The starting design is a 67-residue minibinder with three helices, set against the proteasome lid subunit RPN8/RPN11 from Bacillaceae, or possibly one domain of it. Its structures are computed, as is every effect on binding described here; nothing has been measured.

Target: MAPAMGANGINDSLKNEAPPKDYKIKRDIYERIIAYCEKALPNEACGLLSEVGSVGSSIWPIKNESLNRNRFFMSVDAIKRAFYKMEEKGEHLSAIFHSHPSTPPIPSSYDIKNNPYRSLAYIIVSFYKGKADMACFKMDGKTIAPMKIIIIDD

Starting binder: NEERARRIAYLVLIALRLLYRRSRRRGRMSRSRIEELFDRALEIAERYADSPDFERVYRLLDRLASQ

In silico complex, binder last:
């Protein structure tokens, strides 16, 4: 009776804004993310993705400004420039990505704690044991859930 | 410092996503409209960068985007 208004109303609003359970991406973009991240080794790479019709369709590499090798940071100016280019192509921001040069594609506790990625898919590219791998996640508050990556062939 | 700058950049990304989704009409946004959206996003991000409650910040951004 009483808890219905206070406790669950926020969760219902957030569920109505919940992203889909999967992230669709064009094959060539999937491959370009990996190639970009591989070229940056041993450093972490990062950037943004944009979509058309719910399919990740463009990569926007962004310089990693972090002084910490185990972290990434994108400048606000670089984000702004990417946003201009997305709009020129008629595409919409859909994901943030970064790489783990030597750890599995699993969000660290720092990633979870400091980056509530509601509304954006969160992609990690890994080169753990020399094998390229990619995982995608959504975070809802402090809860993390994997998202399936669906590669779309042209 | 780097931690605060990181939070600002992240909040800008979230704000732009939310503001864009709320104003999603057919047609290309003008450069001046993009600048306006970016400036609003940055203002929100800087104001709330030190907030420990991202859920409240998200709700504030969502409400502002609906105006």
């Amino acid at each position: 009776m009483a808890p219905a208004m206070g406790a669950n109303g926020i969760n219902d609003s957030l569920k109505n804004e919940a992203p889909p359970k999967d992230y669709k991406i064009k094959r060539d973009i999937y491959e370009r993310i990996i190639a970009y991240c591989e070229k940056a080794l041993p450093n972490e790479a990062c950037g943004l993705l944009s979509e058309v019709g719910s399919v990740g369709s463009s990569i926007w590499p962004i310089k990693n400004e972090s002084l910490n090798r185990n972290r990434f940071f994108m400048s606000v100016d670089a984000i702004k420039r990417a946003f201009y280019k997305m709009e020129e192509k008629g595409e919409h921001l859909s994901a943030i990505f970064h790489s783990h040069p030597s750890t599995p594609p699993i969000p660290s506790s720092y990633d979870i704690k400091n980056n509530p990625y509601r509304s954006l898919a969160y992609i990690i590219v890994s080169f753990y044991k020399g094998k390229a791998d990619m995982a995608c996640f959504k975070m809802d508050g402090k809860t993390i859930a994997p998202m399936k990556i669906i590669i779309i062939d042209d | 410092n780097e931690e605060r700058a990181r939070r600002i950049a992240y909040l800008v990304l979230i704000a732009l996503r939310l503001l864009y989704r709320r104003s999603r009409r057919r047609g290309r946004m003008s450069r001046s409209r993009i600048e306006e959206l970016f400036d609003r996003a940055l203002e929100i991000a800087e104001r709330y960068a030190d907030s420990p409650d991202f859920e409240r910040v998200y709700r504030l951004l969502d409400r502002l985007a609906s105006q």

The binder's first helix runs from the target's S66 and F73, across a hydrophobic patch around L48, I79 and L120, to F83 and H92. Its second lies against the target helix bearing V76, K80 and Y84, and its third reaches the target's loop at P116 and R118. Each variant is built on the best design so far, called the template, and compared with it. Changes always refer to the binder.

What happens when R6A, A9G, L16G and F38W are made together? The variant is predicted to be beneficial and becomes the template. The first three changes shrink side chains on the first helix, giving up R6's hydrogen bonds to the target's F72 backbone and Y110. On the second helix, W38 lies against the target's K80 and F83, where F38 met V76 and K80. The binder shifts, bringing its V12 onto the target's V76 and I79. Smaller side chains may let it settle more snugly, but no single change can be credited.

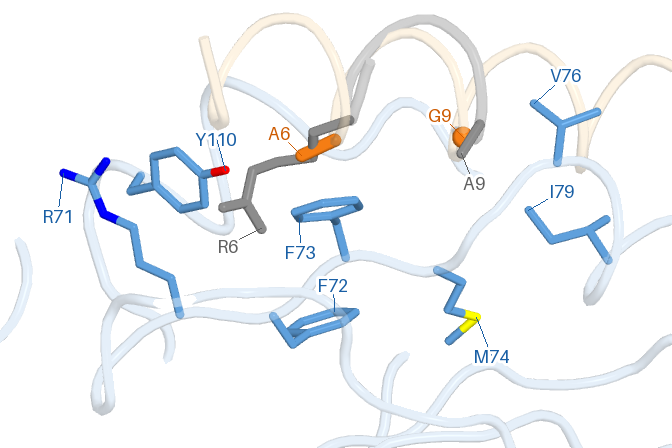
R6A and A9G near the target's F73, M74 and Y110, with old side chains gray, new ones orange and target residues blue. Each close-up shows one of several predicted models, with close polar atoms joined by dashes; the discussion ignores those that don't recur across predictions.

How does the template respond to E2D, R31N and E35H? The combination is computed to be strongly unfavorable. The shorter D2 still hydrogen-bonds to the target's S66 but no longer rests on F73. H35 loses the glutamate's salt bridge to the target's K80 and hydrogen bond to Y84, while position 31 had little contact to lose. The acids at 2 and 35 are therefore the likelier sources of the cost.

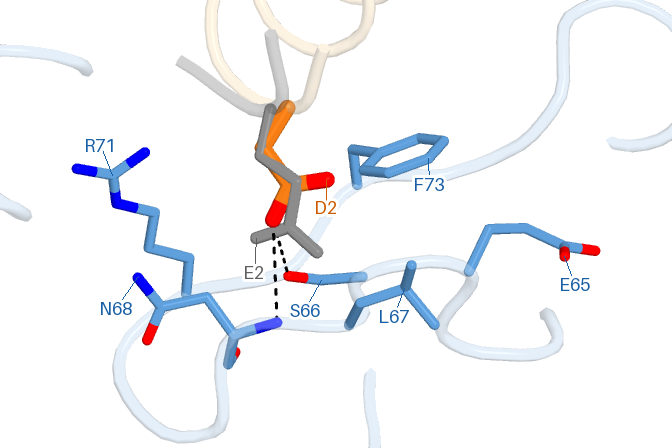
E2D beside the target's S66, N68 and F73.

What about E2L, R7E, I8M and E55D? Together they are expected to hurt. Leucine's side chain cannot hydrogen-bond, and L2 loses the hold on the target's S66 and L67 backbone. Positions 7 and 8 were marginal contacts already. D55 gains a salt bridge to the target's R118, but that apparently does not make up for the rest.

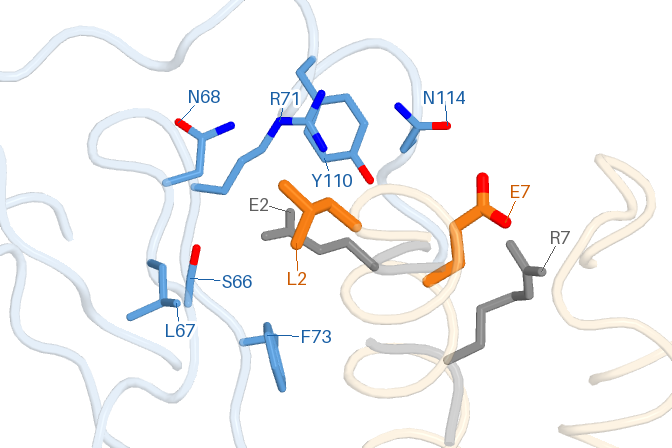
E2L and R7E with the target's S66, L67, Y110 and N114.

Where do E3K, A5V, R17I and F54M lead? This variant is predicted to be very harmful. K3 puts a positive charge near the target's R71, and M54 loses the contact that phenylalanine's ring made with the target's P116. V5 stays on the target's F73, and I17 fits against L93 and L120. Charge repulsion and the missing ring are plausible causes, though neither is isolated.

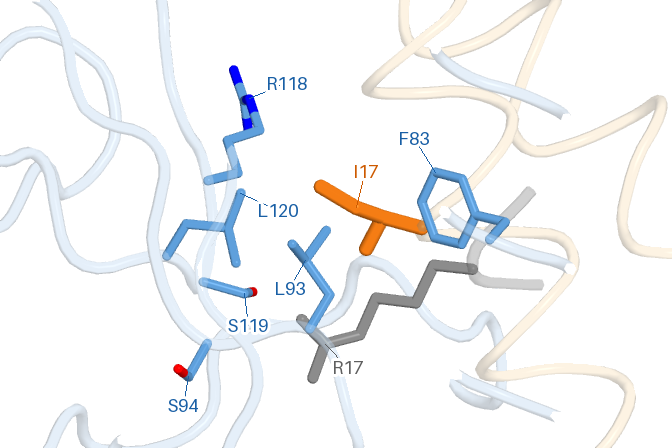
R17I near the target's L93, S119 and L120.

What does P52D do on its own? It is predicted to be helpful and joins the template. Position 52 lies in the loop before the third helix, and neither residue there makes a lasting contact with the target. Aspartate often suits the start of a helix, but the interface contacts do not explain the gain.

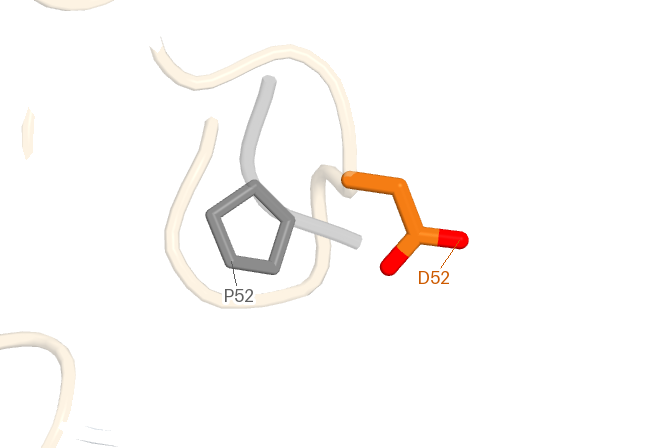
P52D, with the old binder laid onto the new pose and no target residue close enough to draw.

How do R7D, V12Q, R28G and R59H fare? They are computed to be highly unfavorable, and the binder can no longer be placed reliably. In the template, V12 sits against the target's V76 and I79, R28 rests on E87, and R7 and R59 are peripheral. A polar amide between hydrophobic side chains is a reasonable suspect, but without a dependable structure this is only inference.

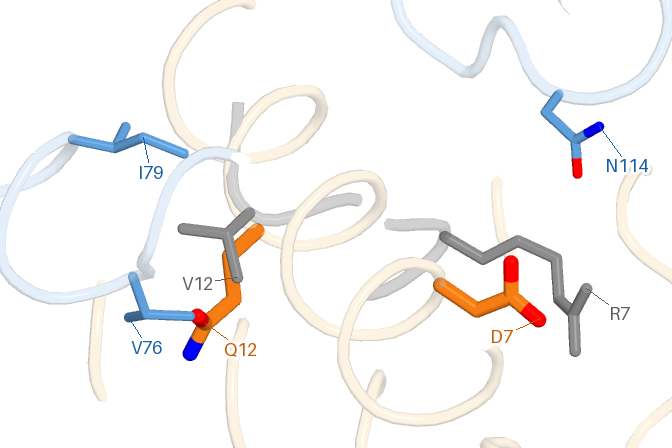
V12Q and R7D with the target's V76, I79 and N114.

What follows from E2Y, Y10T, L13G and R24T? The set is predicted to be severely deleterious, leaving the binder's position uncertain. All of these residues touch the target in the template: E2 at S66, Y10 around N115 and Y117, L13 at L48, I79 and Y117, and R24 at H92. Glycine at 13 would empty a central hydrophobic site, and the other changes probably add to the damage.

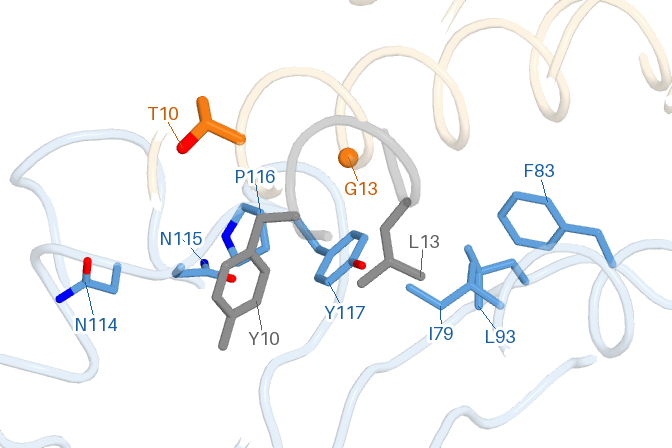
Y10T and L13G near the target's I79, N115 and Y117.

What is the effect of A6G, L13F, E35S and F54M? They are expected to hurt badly. The bulkier F13 trades the target's I79 and Y117 for L93, I96 and L120, and the binder moves. Meanwhile G6 only grazes the target's F73, S35 loses the salt bridge to K80, and M54 again leaves P116. The ring may be too large for its site, although it shares the blame with these other losses.

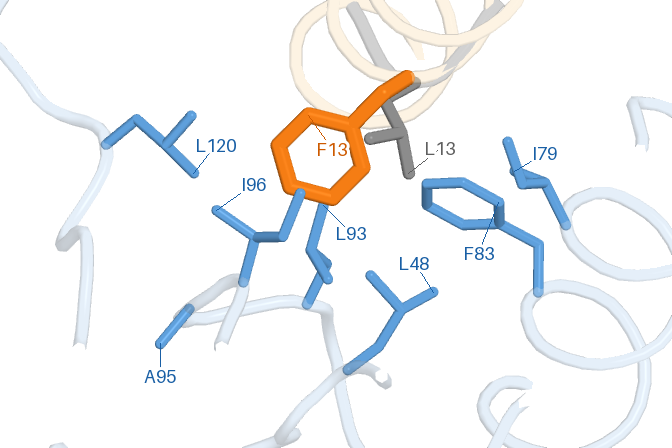
L13F among the target's L48, I79, L93, I96 and L120.

Suppose the changes are Y10W, R24V and E35K: what then? The result is predicted to be harmful. W10 still reaches the target's I96 and N115 but loses Y117, and V24 gives up the hydrogen bond to H92. K35 reverses the charge that paired with the target's K80 and makes no lasting contact, consistent with a preference for an acid here.

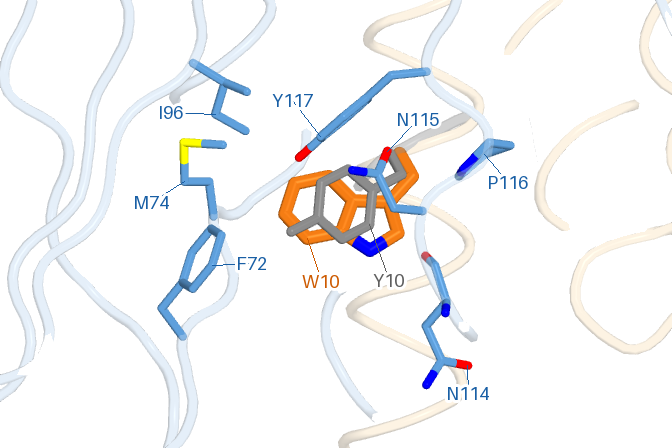
Y10W beside the target's I96, N114, N115 and Y117.

How does a variant with E3D, L13M, R17A and Y20E compare? It is computed to be unfavorable. D3 gains a salt bridge to the target's R71, M13 finds hydrophobic partners including I79, and E20 hydrogen-bonds to H92 while leaving F83 and E87. A17, however, cannot replace arginine's hydrogen bonds to the target's backbone at R118 and S119. That loss may outweigh the new contacts.

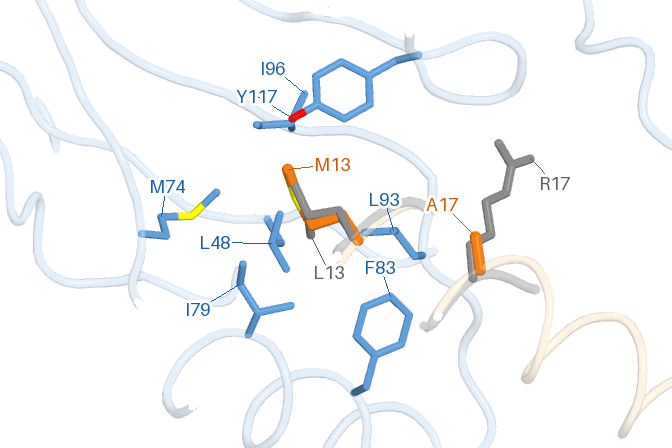
L13M and R17A with the target's M74, I79, F83 and L93.

What do E3M, A5R, F54M and E55S bring? They are predicted to be deleterious. M3 and R5 keep contact with the target's Y110 and F73, respectively. On the third helix, M54 moves from the target's P116 to Y117, and S55 loses the salt bridge to R118. The binder's Y10 and L13 also let go of the target's Y117, so a looser grip on this loop is a likely explanation.

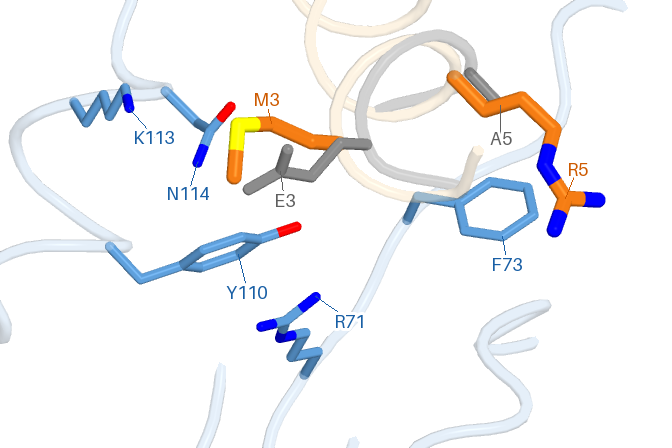
E3M and A5R near the target's F73, Y110 and K113.

What comes of E2N, I14Y and Y20F? The trio is predicted to be neutral, so the template stands. N2 keeps both the hydrogen bond to the target's S66 and the contact with F73, suggesting that those matter more than negative charge. Y14 meets the target's Y117 as isoleucine did, and F20 stays on F83 and E87 while adding Y84.

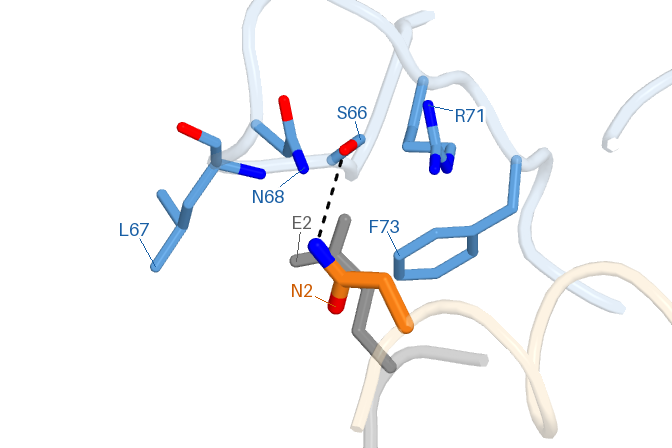
E2N beside the target's S66, L67 and F73.

What does R28K do alone? It is predicted to be harmless, though not enough of a help to be kept. From the loop after the first helix, lysine lies against the target's E87 just as arginine did. Either long, positive side chain seems to suit this acidic neighbor.

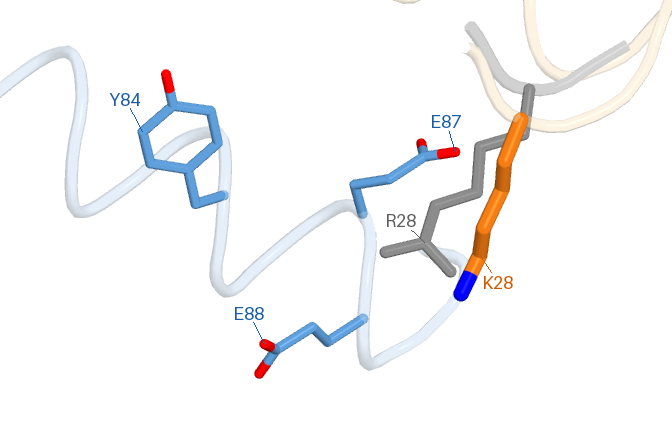
R28K near the target's Y84, E87 and E88.

And E3L, L13I and R24W? They are expected neither to help nor to hurt, and the template is unchanged. I13 meets the same target residues as leucine: L48, I79 and Y117. L3 stays on the target's Y110, and W24 lies against H92 without arginine's hydrogen bond. Preserved packing appears to be sufficient here.

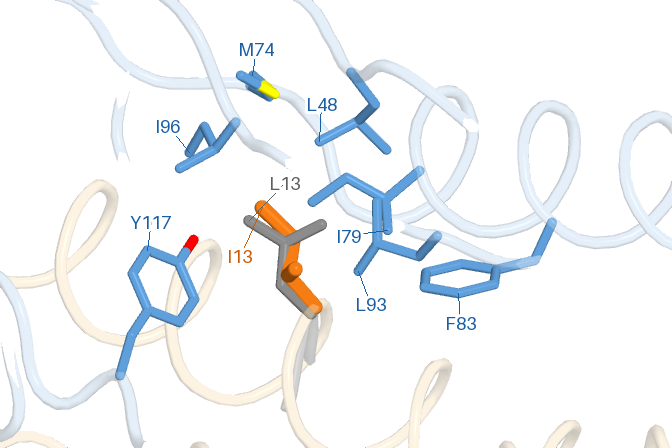
L13I among the target's L48, I79 and Y117.

How do Y20F, S23I and E55V turn out? Their net effect is computed to be neutral, and they are not adopted. F20 again covers the target's F83, Y84 and E87. I23 drops a hydrogen bond to the target's E87, and V55 drops the salt bridge to R118. Those polar contacts seem dispensable, unless the added packing offsets their loss.

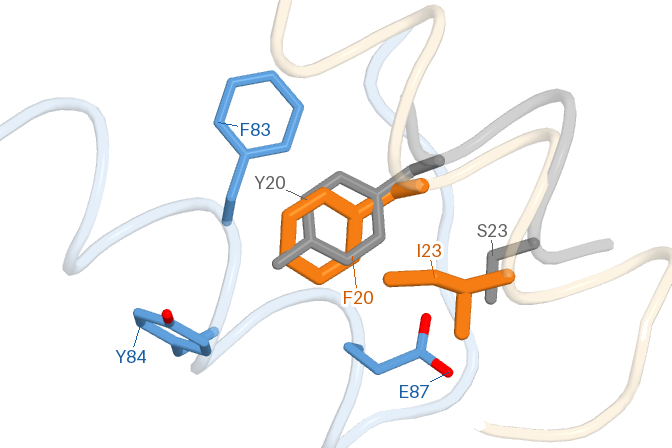
Y20F and S23I with the target's F83, Y84 and E87.

What happens with L13F, R21Y, W38I and L42F? The variant is predicted to be highly deleterious, and no trustworthy arrangement of the complex emerges. The changes remove R21's charge, which paired with the target's E17, and the W38 ring that covered its K80 and F83. They also enlarge L13 and L42, which met the target's I79 and V76, respectively. Crowding at 13 would fit the earlier L13F variant, but the cause remains unresolved.

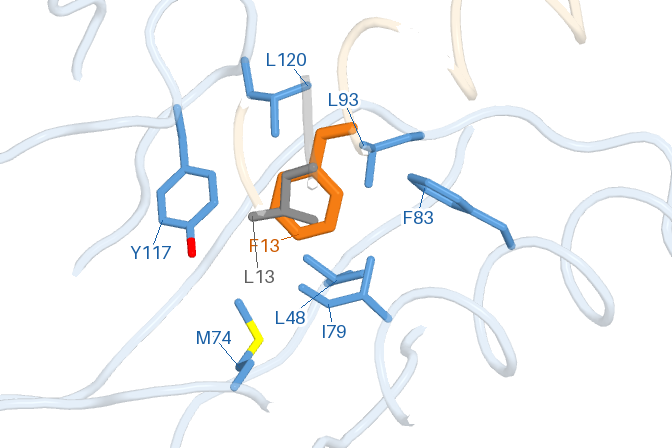
L13F near the target's L48, I79, F83 and Y117.

What is the outcome of Y10Q, L13I and I34K? They are predicted to be beneficial and form the new template. K34, where isoleucine made no lasting contact, lies along the target's Y84 and forms a salt bridge with E87. Q10 rests on the target's P116 and Y117, and I13 keeps I79 and Y117. The binder shifts, and its Y20 leaves the target's F83 and E87 to hydrogen-bond with H92. L13I appeared earlier in a neutral variant, so the new charge pair or the smaller residue at 10 may matter more.

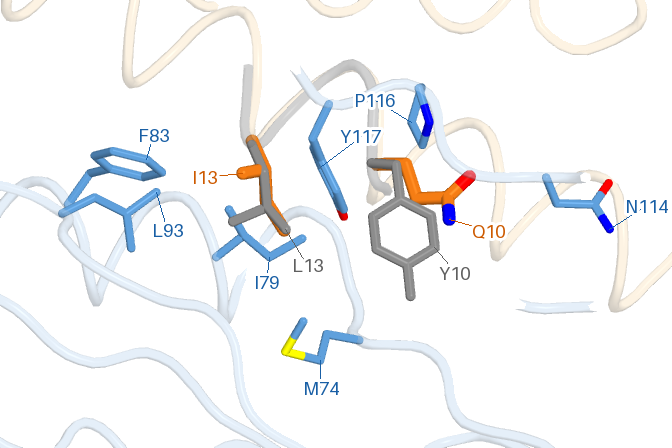
L13I and Y10Q with the target's I79, P116 and Y117.

How does this template take I14V, Y20M and E35D? They are expected to hurt. V14 loses the target's P116 and Y117, and M20 abandons H92 for F83 and E87. D35 keeps its links to the target's K80 and Y84, but the binder moves and its R17 loses hold of the target's backbone. The losses along the first helix may be responsible, though the shorter acid could contribute to the shift.

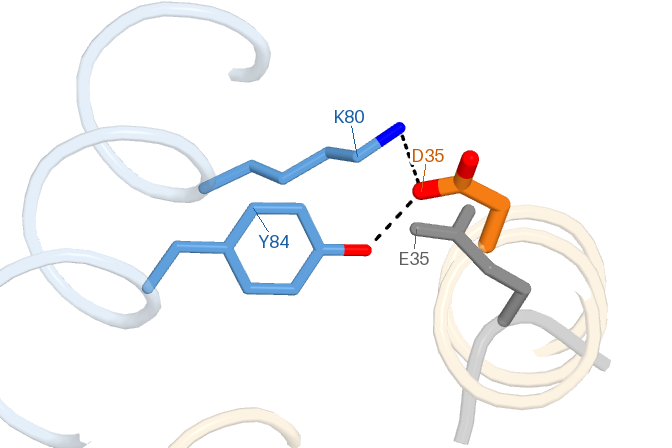
E35D beside the target's K80 and Y84.

What does Y20F do by itself? It is computed to be unfavorable. Without the hydroxyl, the hydrogen bond to the target's H92 disappears and the ring returns to F83, Y84 and E87. The binder shifts, and its Q10 and I14 come off the target's P116. The earlier Y20F variants were neutral, but in their template Y20 had no bond to H92. A hydroxyl's value evidently depends on the pose around it.

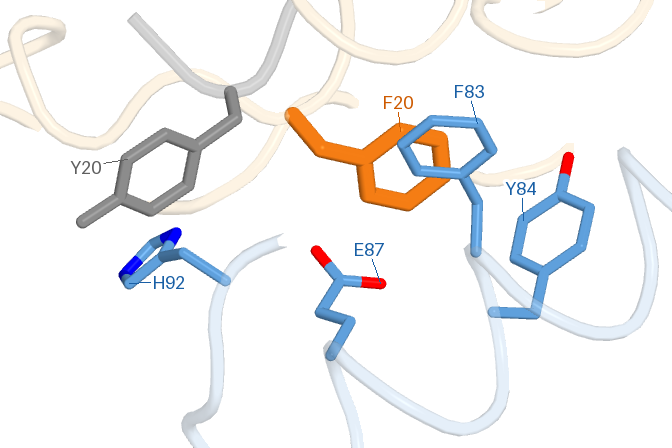
Y20F among the target's F83, Y84, E87 and H92.

The best design overall carries R6A, A9G, Y10Q, L13I, L16G, I34K, F38W and P52D. It is predicted to be far more favorable than the start, and its interface is modelled with confidence.

Final binder: NEERAARIGQLVIIAGRLLYRRSRRRGRMSRSRKEELWDRALEIAERYADSDDFERVYRLLDRLASQ

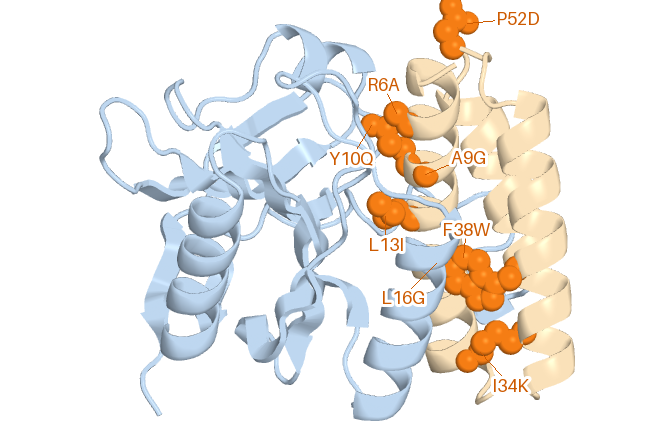
The whole final complex, with the target pale blue, the binder pale orange and side chains that differ from the start as orange spheres.

What, then, does this target want? Since most changes came in groups, the answers are largely inferences. On the first helix, the predictions favor valine at 12 and isoleucine or leucine at 13 against the target's I79, with Q10 and I14 on its P116 and Y117. They favor R17 reaching the target's backbone at R118 and S119, and Y20 bonding to its H92. Position 2 suits glutamate or asparagine beside the target's S66, and small residues are accommodated at 6, 9 and 16.

Elsewhere, the predictions favor K34 opposite the target's E87, E35 opposite its K80, W38 over its F83, F54 on its P116, and aspartate in the binder's loop at 52. Positions 23, 24, 28 and 55 look more forgiving. The predictions argue against glycine or phenylalanine at 13, a polar residue at 12, positive charge at 3, replacing R17, E35 or F54, and removing Y20's hydroxyl once it reaches the target's H92.